Antibody Fv designs against cold shock protein CspA

A tryptophan, the only one in the target, lies on a β-strand near the N terminus of this alphaproteobacterial cold shock protein, CspA, close to other aromatic residues and several lysines. The binder was an antibody Fv, with VH and VL each numbered sequentially. All structures and binding outcomes here were computed, and none was measured.

Target sequence: MATGTVKWFNRAKGYGFIEPEDGSKDAFVHISAVQNAGMETLDEGQKIQYDLVEGANGKSSAENIVDQGSGGDAPVAAPTEAPADDAGDGDDAVDAEEE

Starting design: VH: QVQLVQSGAEVKKPGSSVKVSCKASGYTGEYFEVHWVRQAPGQGLEWIGYILTPMDLIEYNQKFKDKATITADESTNTAYMELSSLRSEDTAVYYCARGTGLIEYWGQGTLVTVSS VL: DIQMTQSPSTLSASVGDRVTITCSASSSINGNHWYQQKPGKAPKLLIYTKLPSHSGVPARFSGSGSGTEFTLTISSLQPDDFATYYCHQDDYFPGTFGQGTKVEVK

Folding the sequences together gives this model.
């Protein structure tokens, strides 16, 4: 089981990426894995545990997701327990700043 | 700097098919994600679908699932969209676009004209 | 599908005007994006969620709103701003665009 931080996730596309804590390459996560964990989406910066599982095509994806968010280790599937809202904005565009 | 270059304009007869290409240059990422969006003359934008390699993930807007076939060649960073059974209402500019998380970089568009 | 409805469809304005475009979602979403398109050109991403998509976006462009109602504001219209603007949601599959708002010379 690995630990990482959600880099971005887009529920309209149905996938996103996790930045592993150990510095290895980003892990792909499909929305089905998120839904199987009782969540509707992942938020940028959300900390999670997961397994890298190799699929039939030889590509690995994150499965068996456990939310490690600021609400502690007692996951409630309801979004109201998350420290951030459920906005599906997982984009890495970091140059959008207001003056 | 990513640039998306699409194949040239096409004039087609009803009932035929067309394959539009979209080559990414300056791209160095491990994952190649391409969206297709159409714009009929004087109309707004409609999302058709996307492909993500190497995950073999392809998703279509249900409106286009029987019209469009999206493929890619990850070795050349080129995506393709084939439109089948062309009708006059398929006349549009077709854009390819790329983004990480959202549609961010757009090709120049390919005008497909279907007329008898 | 989430329908995105823009208002107005066409807006006539002069340089220096404050321009406001609204976008209404058929059900609640967590944010929207705004694209700018000039004739014969591909759309450009202008506002991602509520923020400029990159540092080159002029400060006169701003996005606001939540739930079902979103607004693009141009605080002082410039000649380069005459274009068509599209709102977009990618919170729910499939991603959908508004029908567009053409901002044209008065």

In the starting model, VH Tyr31, Leu52, Met55 and Leu57 lay against the target's Tyr15, Phe17 and Phe28, and VH Thr100 rested on its Trp8. Each mutant was built on, and compared with, the best design so far, called the reference.

The first mutant, VH Y31P + VL D90L + VL F93Y, was predicted to bind worse. Previously VH Tyr31 in CDR-H1 had packed on target Phe17, while in CDR-L3 VL Asp90 had grazed target Asn10 and Ala12, and VL Phe93 had rested on Ala12. No reliable complex emerged, so the new contacts were unknown and no single replacement could be blamed.

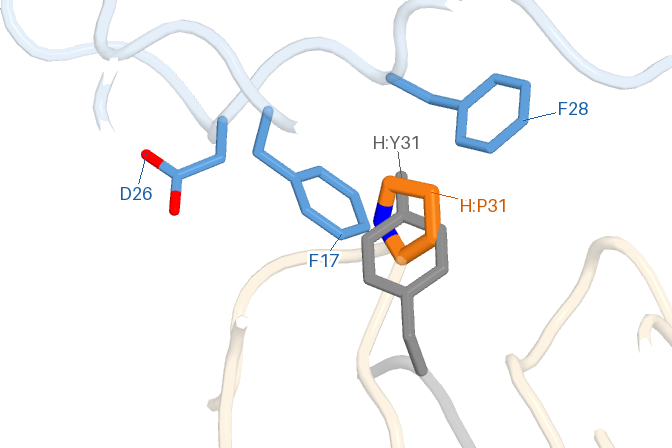
VH Y31P near target Phe17, Asp26 and Phe28, with the old side chain gray, the new one orange and target residues blue. Dashes in these pictures mark polar contacts in a single prediction; the description keeps to bonds found in a majority of the models.

VH Y31P + VL F93M was also expected to hurt, and again the binder's placement was uncertain. Keeping VL Asp90 was therefore no remedy. The shared proline, which removes an aromatic ring and restricts the backbone, was a plausible cause, but both mutants also gave up VL Phe93.

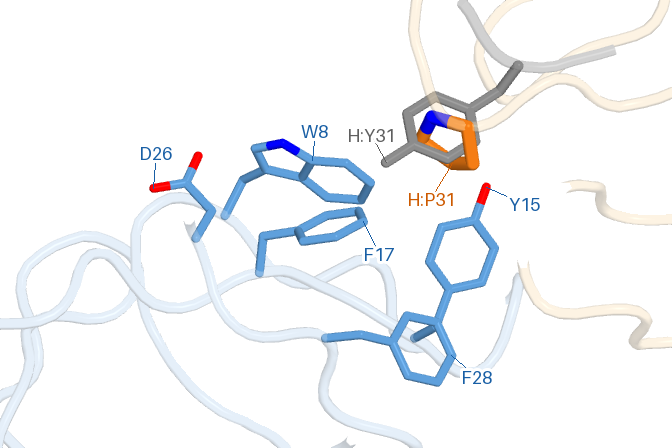
VH Y31P with target Trp8, Tyr15, Phe17, Asp26 and Phe28.

VL L51R, in CDR-L2, left predicted binding about the same. The leucine had made no lasting contact, and the arginine only brushed Val94 and Asp95 in the target's acidic tail. As the binder shifted, VH Tyr31 and Glu33 gained packing on target Phe28 and Tyr15, while VL Tyr92 and Phe93 lost theirs on target Arg11 and Ala12. These changes may have cancelled out, and the starting design remained the reference.

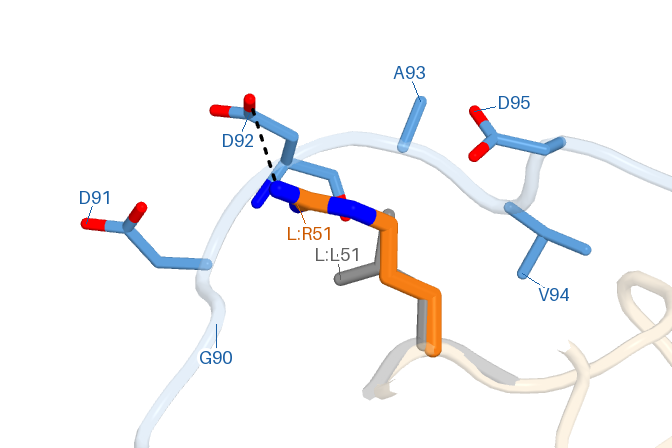
VL L51R beside target residues Gly90 to Asp95, with the old binder laid onto the new pose.

VH P54G + VH T100D + VL P52K was predicted to improve binding and became the reference, in a different pose. In CDR-H3, VH Thr100 had simply packed on target Trp8, whereas the aspartate hydrogen-bonded to it and formed a salt bridge with target Lys7, although it also came near the like charge of target Asp26. In CDR-H2, VH Gly54 traded the proline's packing on target Lys59 for a backbone hydrogen bond to Asn57. VL Lys52 paired with target Glu44, where the proline had had no partner. Better charge pairing probably contributed, but the three replacements were not separated.

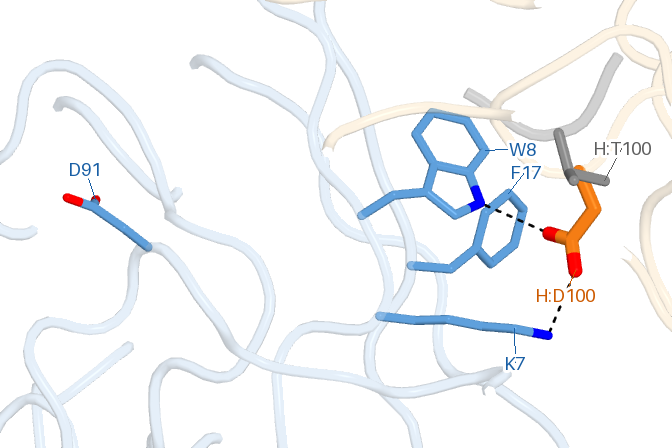
VH T100D with target Lys7, Trp8, Phe17 and Asp91.

With VH G101S + VL F93Y, affinity was expected to fall. VH Gly101 had only skimmed target Trp8 and Lys13; the serine packed on the former and made a backbone hydrogen bond to the latter. However, VL Tyr93 kept just a faint contact with target Ala12, where phenylalanine had packed on both Ala12 and Lys13. The pose moved, and VH Asp100 lost its salt bridge to target Lys7 and a hydrogen bond to Trp8. The new contacts apparently did not repay those losses.

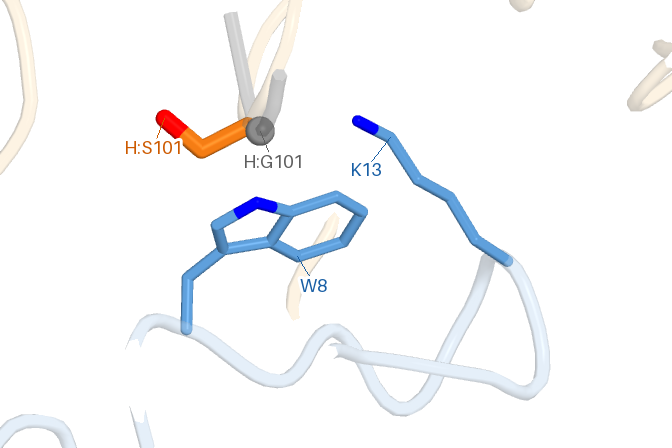
VH G101S next to target Trp8 and Lys13.

VL S55N made no appreciable difference to predicted binding and was not kept. Neither small polar side chain at this CDR-L2 position held a contact with the target, although the pose shifted.

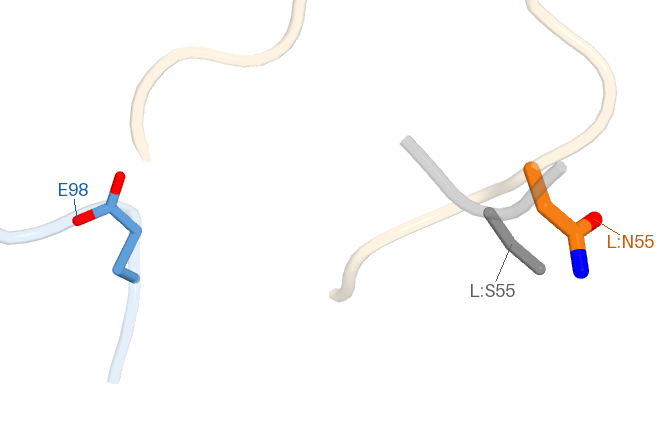
VL S55N with target Glu98.

VH L57I + VL L51R was predicted to bind better and became the reference. VH Ile57 packed on target Tyr15 and Phe28 just as the leucine had, and VL position 51 had no stable partner before or after. Since the arginine alone had been neutral in an earlier background, the β-branched isoleucine seemed the likelier contributor. The contacts did not explain the gain, and VH Tyr31 even lost its packing on target Phe28.

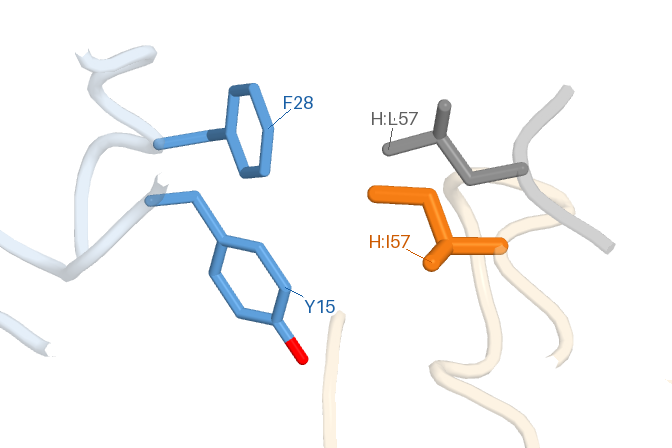
VH L57I against target Tyr15 and Phe28.

VH Y50K + VH G54Y + VL R51K was expected to reduce affinity sharply, and it gave no trustworthy pose. VH Tyr50 had both packed on and hydrogen-bonded to target Tyr15, VH Gly54 had lightly touched target Lys59, and VL Arg51 had been free. A lysine at VH 50 would remove the ring and put positive charge near target Lys13, and a tyrosine at VH 54 might crowd the loop. Either could have caused the decline.

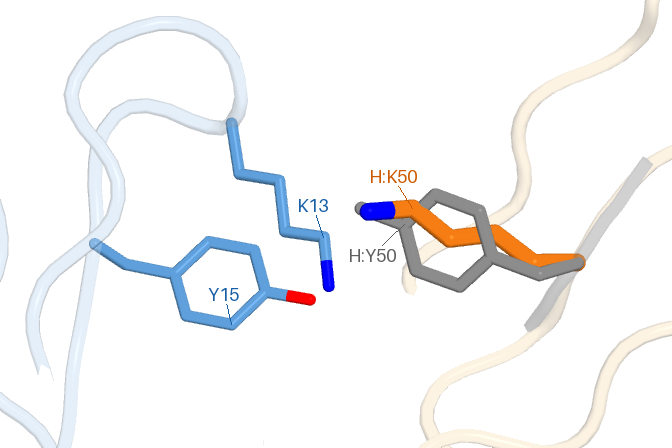
VH Y50K near target Lys13 and Tyr15, with the mutant laid onto the earlier pose.

VH Y31D + VH M55Y + VH G99A was expected to help, and all three replacements were carried forward. VH Asp31 exchanged the tyrosine's packing on target Phe17 for a salt bridge with Lys25. VH Tyr55 preserved the methionine's packing on target Phe28 and Lys59 and added a hydrogen bond to the backbone of Ser60, a combination suited to a ring bearing a hydroxyl. VH position 99 stayed out of contact. The two new polar interactions may have outweighed the approach of VH Glu30 to the like-charged target Asp26.

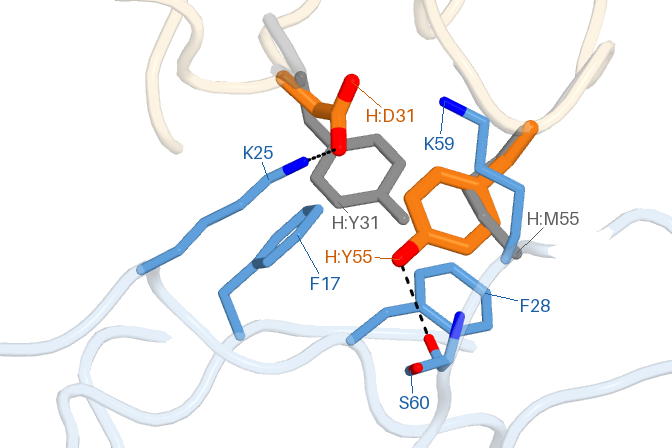
VH M55Y and VH Y31D with target Phe17, Lys25, Phe28, Lys59 and Ser60, the old binder laid onto the new pose.

Predicted binding was far worse for VH Y50W + VL Y48F. The tryptophan still packed on target Lys13 and Tyr15 but lacked the tyrosine's hydrogen bond to Tyr15. VL position 48, in the framework, contacted the target in neither form. The missing bond and bulkier ring offered the most direct explanation, though an indirect framework effect could not be excluded.

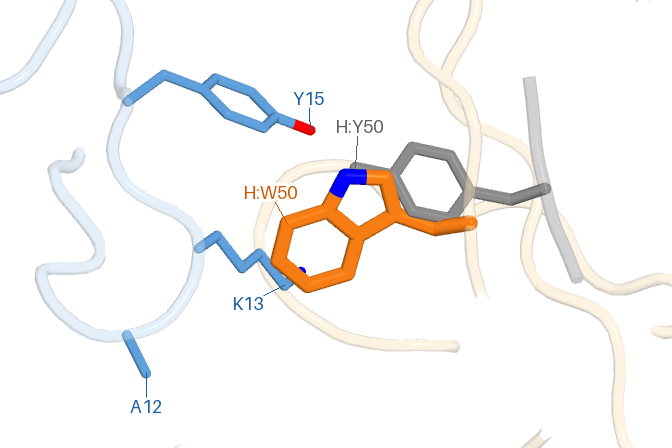
VH Y50W with target Ala12, Lys13 and Tyr15.

VH D31S + VH I57L + VL S55F was predicted to impair binding. VH Ser31 lost the aspartate's salt bridge to target Lys25 and gained nothing in return. VH Leu57 packed on the same Tyr15 and Phe28 as the isoleucine, and VL position 55 remained unengaged. The result was consistent with a benefit from Asp31, Ile57 or both.

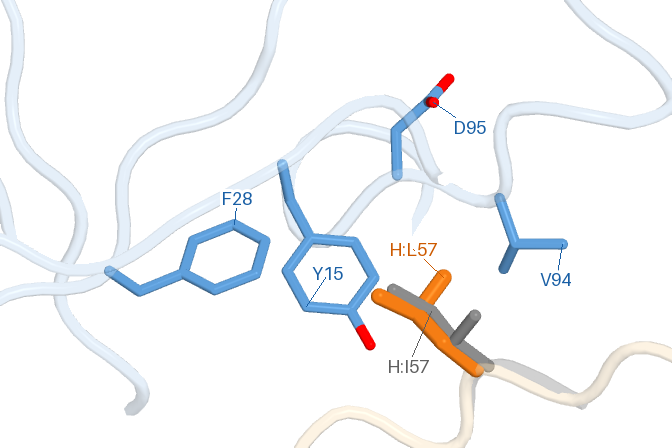
VH I57L with target Tyr15, Phe28, Val94 and Asp95, the old binder laid onto the new pose.

The single replacement VH L52F was expected to hurt badly. In CDR-H2, the leucine had touched three target rings, Tyr15, Phe17 and Phe28. With phenylalanine the complex could not be modelled dependably, which suggested that a large, rigid ring did not fit among them.

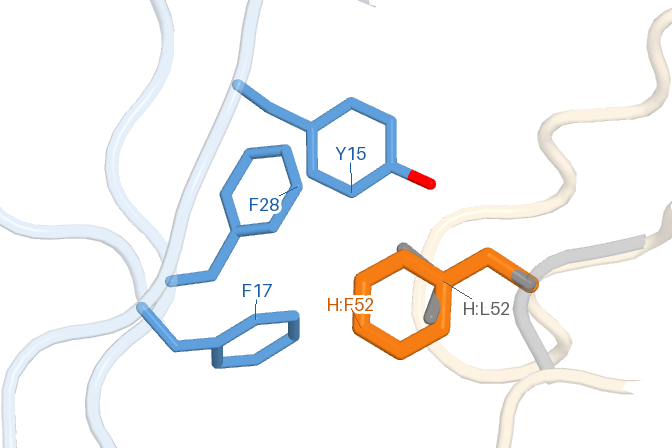
VH L52F among target Tyr15, Phe17 and Phe28, with the mutant laid onto the earlier pose.

VH Y50W + VH L52Q + VH D100S was likewise predicted to bind much worse and had no settled pose. It gave up the VH Tyr50 hydroxyl that bonded to target Tyr15, put a polar amide where VH Leu52 met the aromatic patch, and removed the VH Asp100 charge that paired with target Lys7. Their separate costs could not be judged.

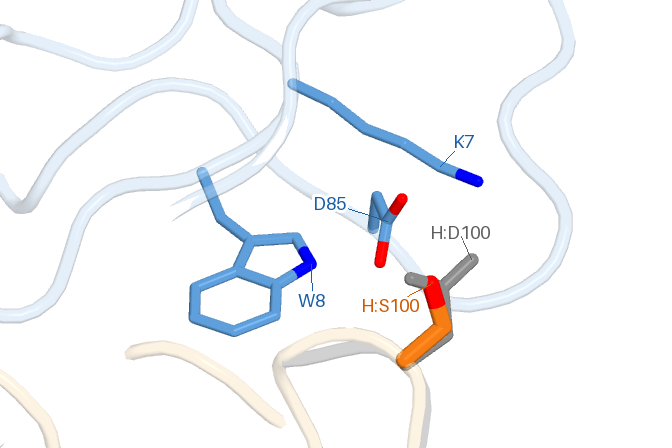
VH D100S near target Lys7, Trp8 and Asp85, with the mutant laid onto the earlier pose.

For VH L52V, the prediction was a large drop in affinity. The shorter valine reached target Tyr15 but neither Phe17 nor Phe28, and in the shifted pose VH Tyr50 lost its hydrogen bond to Tyr15. Together with the phenylalanine result, this implied that the position needed leucine's size and shape as well as its hydrophobicity.

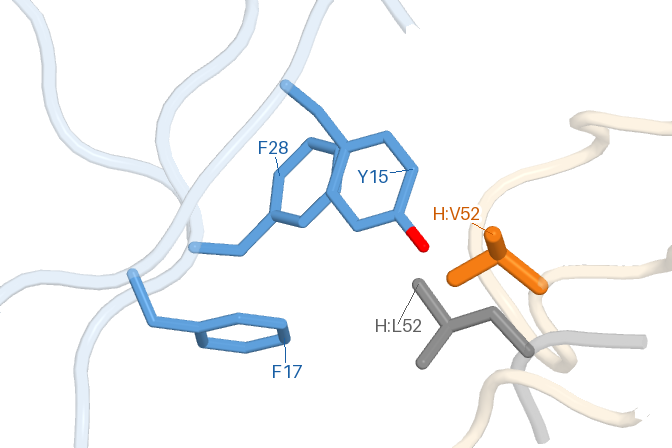
VH L52V with target Tyr15, Phe17 and Phe28.

VL G95E, in CDR-L3, was expected to enhance affinity and entered the reference. The glycine had made no regular contact, and the glutamate just reached target Lys13. Attraction between the opposite charges may have helped, although no salt bridge was seen.

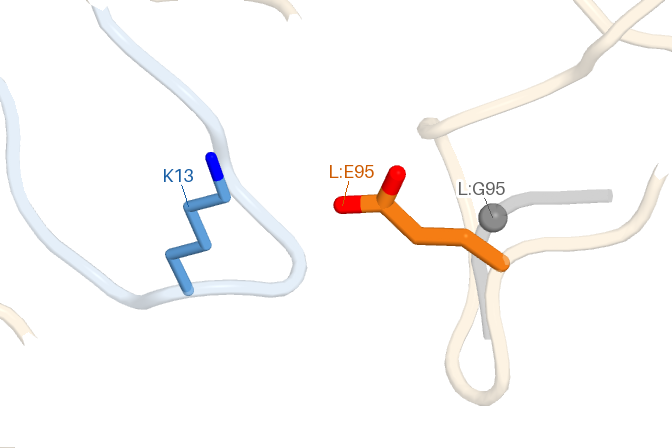
VL G95E near target Lys13.

VH G29V, in CDR-H1, was predicted to improve binding and was kept. The glycine had grazed target Lys25, while the valine had no persistent contact, so the effect was probably indirect, perhaps through a stiffer loop. VH Asp100 gained packing on target Lys7, and VH Glu30 moved away from target Asp26. However, VH Leu52 lost its contact with target Phe28 and VH Tyr55 its bond to Ser60, so the contacts explained the gain only in part.

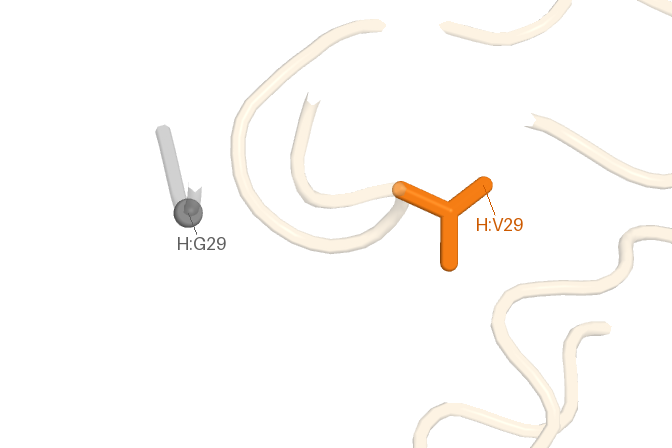
VH G29V, with the old binder laid onto the new pose and no target residue close enough to draw.

That mutant was the best design overall, with a confidently modelled interface, and it was predicted to bind far better than the start. It carried VH G29V + Y31D + P54G + M55Y + L57I + G99A + T100D and VL L51R + P52K + G95E.

Final design: VH: QVQLVQSGAEVKKPGSSVKVSCKASGYTVEDFEVHWVRQAPGQGLEWIGYILTGYDIIEYNQKFKDKATITADESTNTAYMELSSLRSEDTAVYYCARADGLIEYWGQGTLVTVSS VL: DIQMTQSPSTLSASVGDRVTITCSASSSINGNHWYQQKPGKAPKLLIYTKRKSHSGVPARFSGSGSGTEFTLTISSLQPDDFATYYCHQDDYFPETFGQGTKVEVK

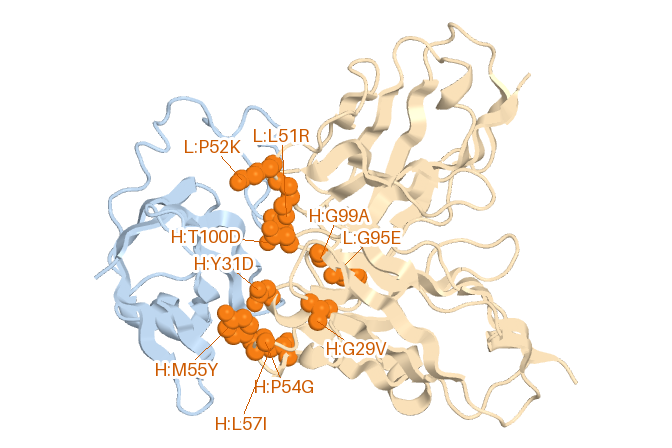
The final complex, with the target pale blue, the binder pale orange and side chains that differ from the start as orange spheres.

The predictions favored a closely fitted CDR-H2 over the target's Tyr15, Phe17 and Phe28. That meant leucine at VH 52, tyrosine at VH 55, isoleucine at VH 57, and a tyrosine at VH 50 whose hydroxyl could bond to Tyr15. Around this core they favored acidic side chains facing the target's lysines: VH Asp31 for Lys25, VH Glu33 for Lys13, and VH Asp100 for Lys7 and neighboring Trp8. VL Glu95 and Phe93 also lay by Lys13, and VH Gly54 offered its backbone to Lys59.

The clearest thing to avoid, by these predictions, was changing VH Leu52 to the larger phenylalanine or the smaller valine. Mutants that replaced VH Tyr50 or VL Phe93, or put proline at VH 31, also fared worse, though always alongside other replacements. The two single replacements in CDR-L2, away from the main interface, were expected to make little difference.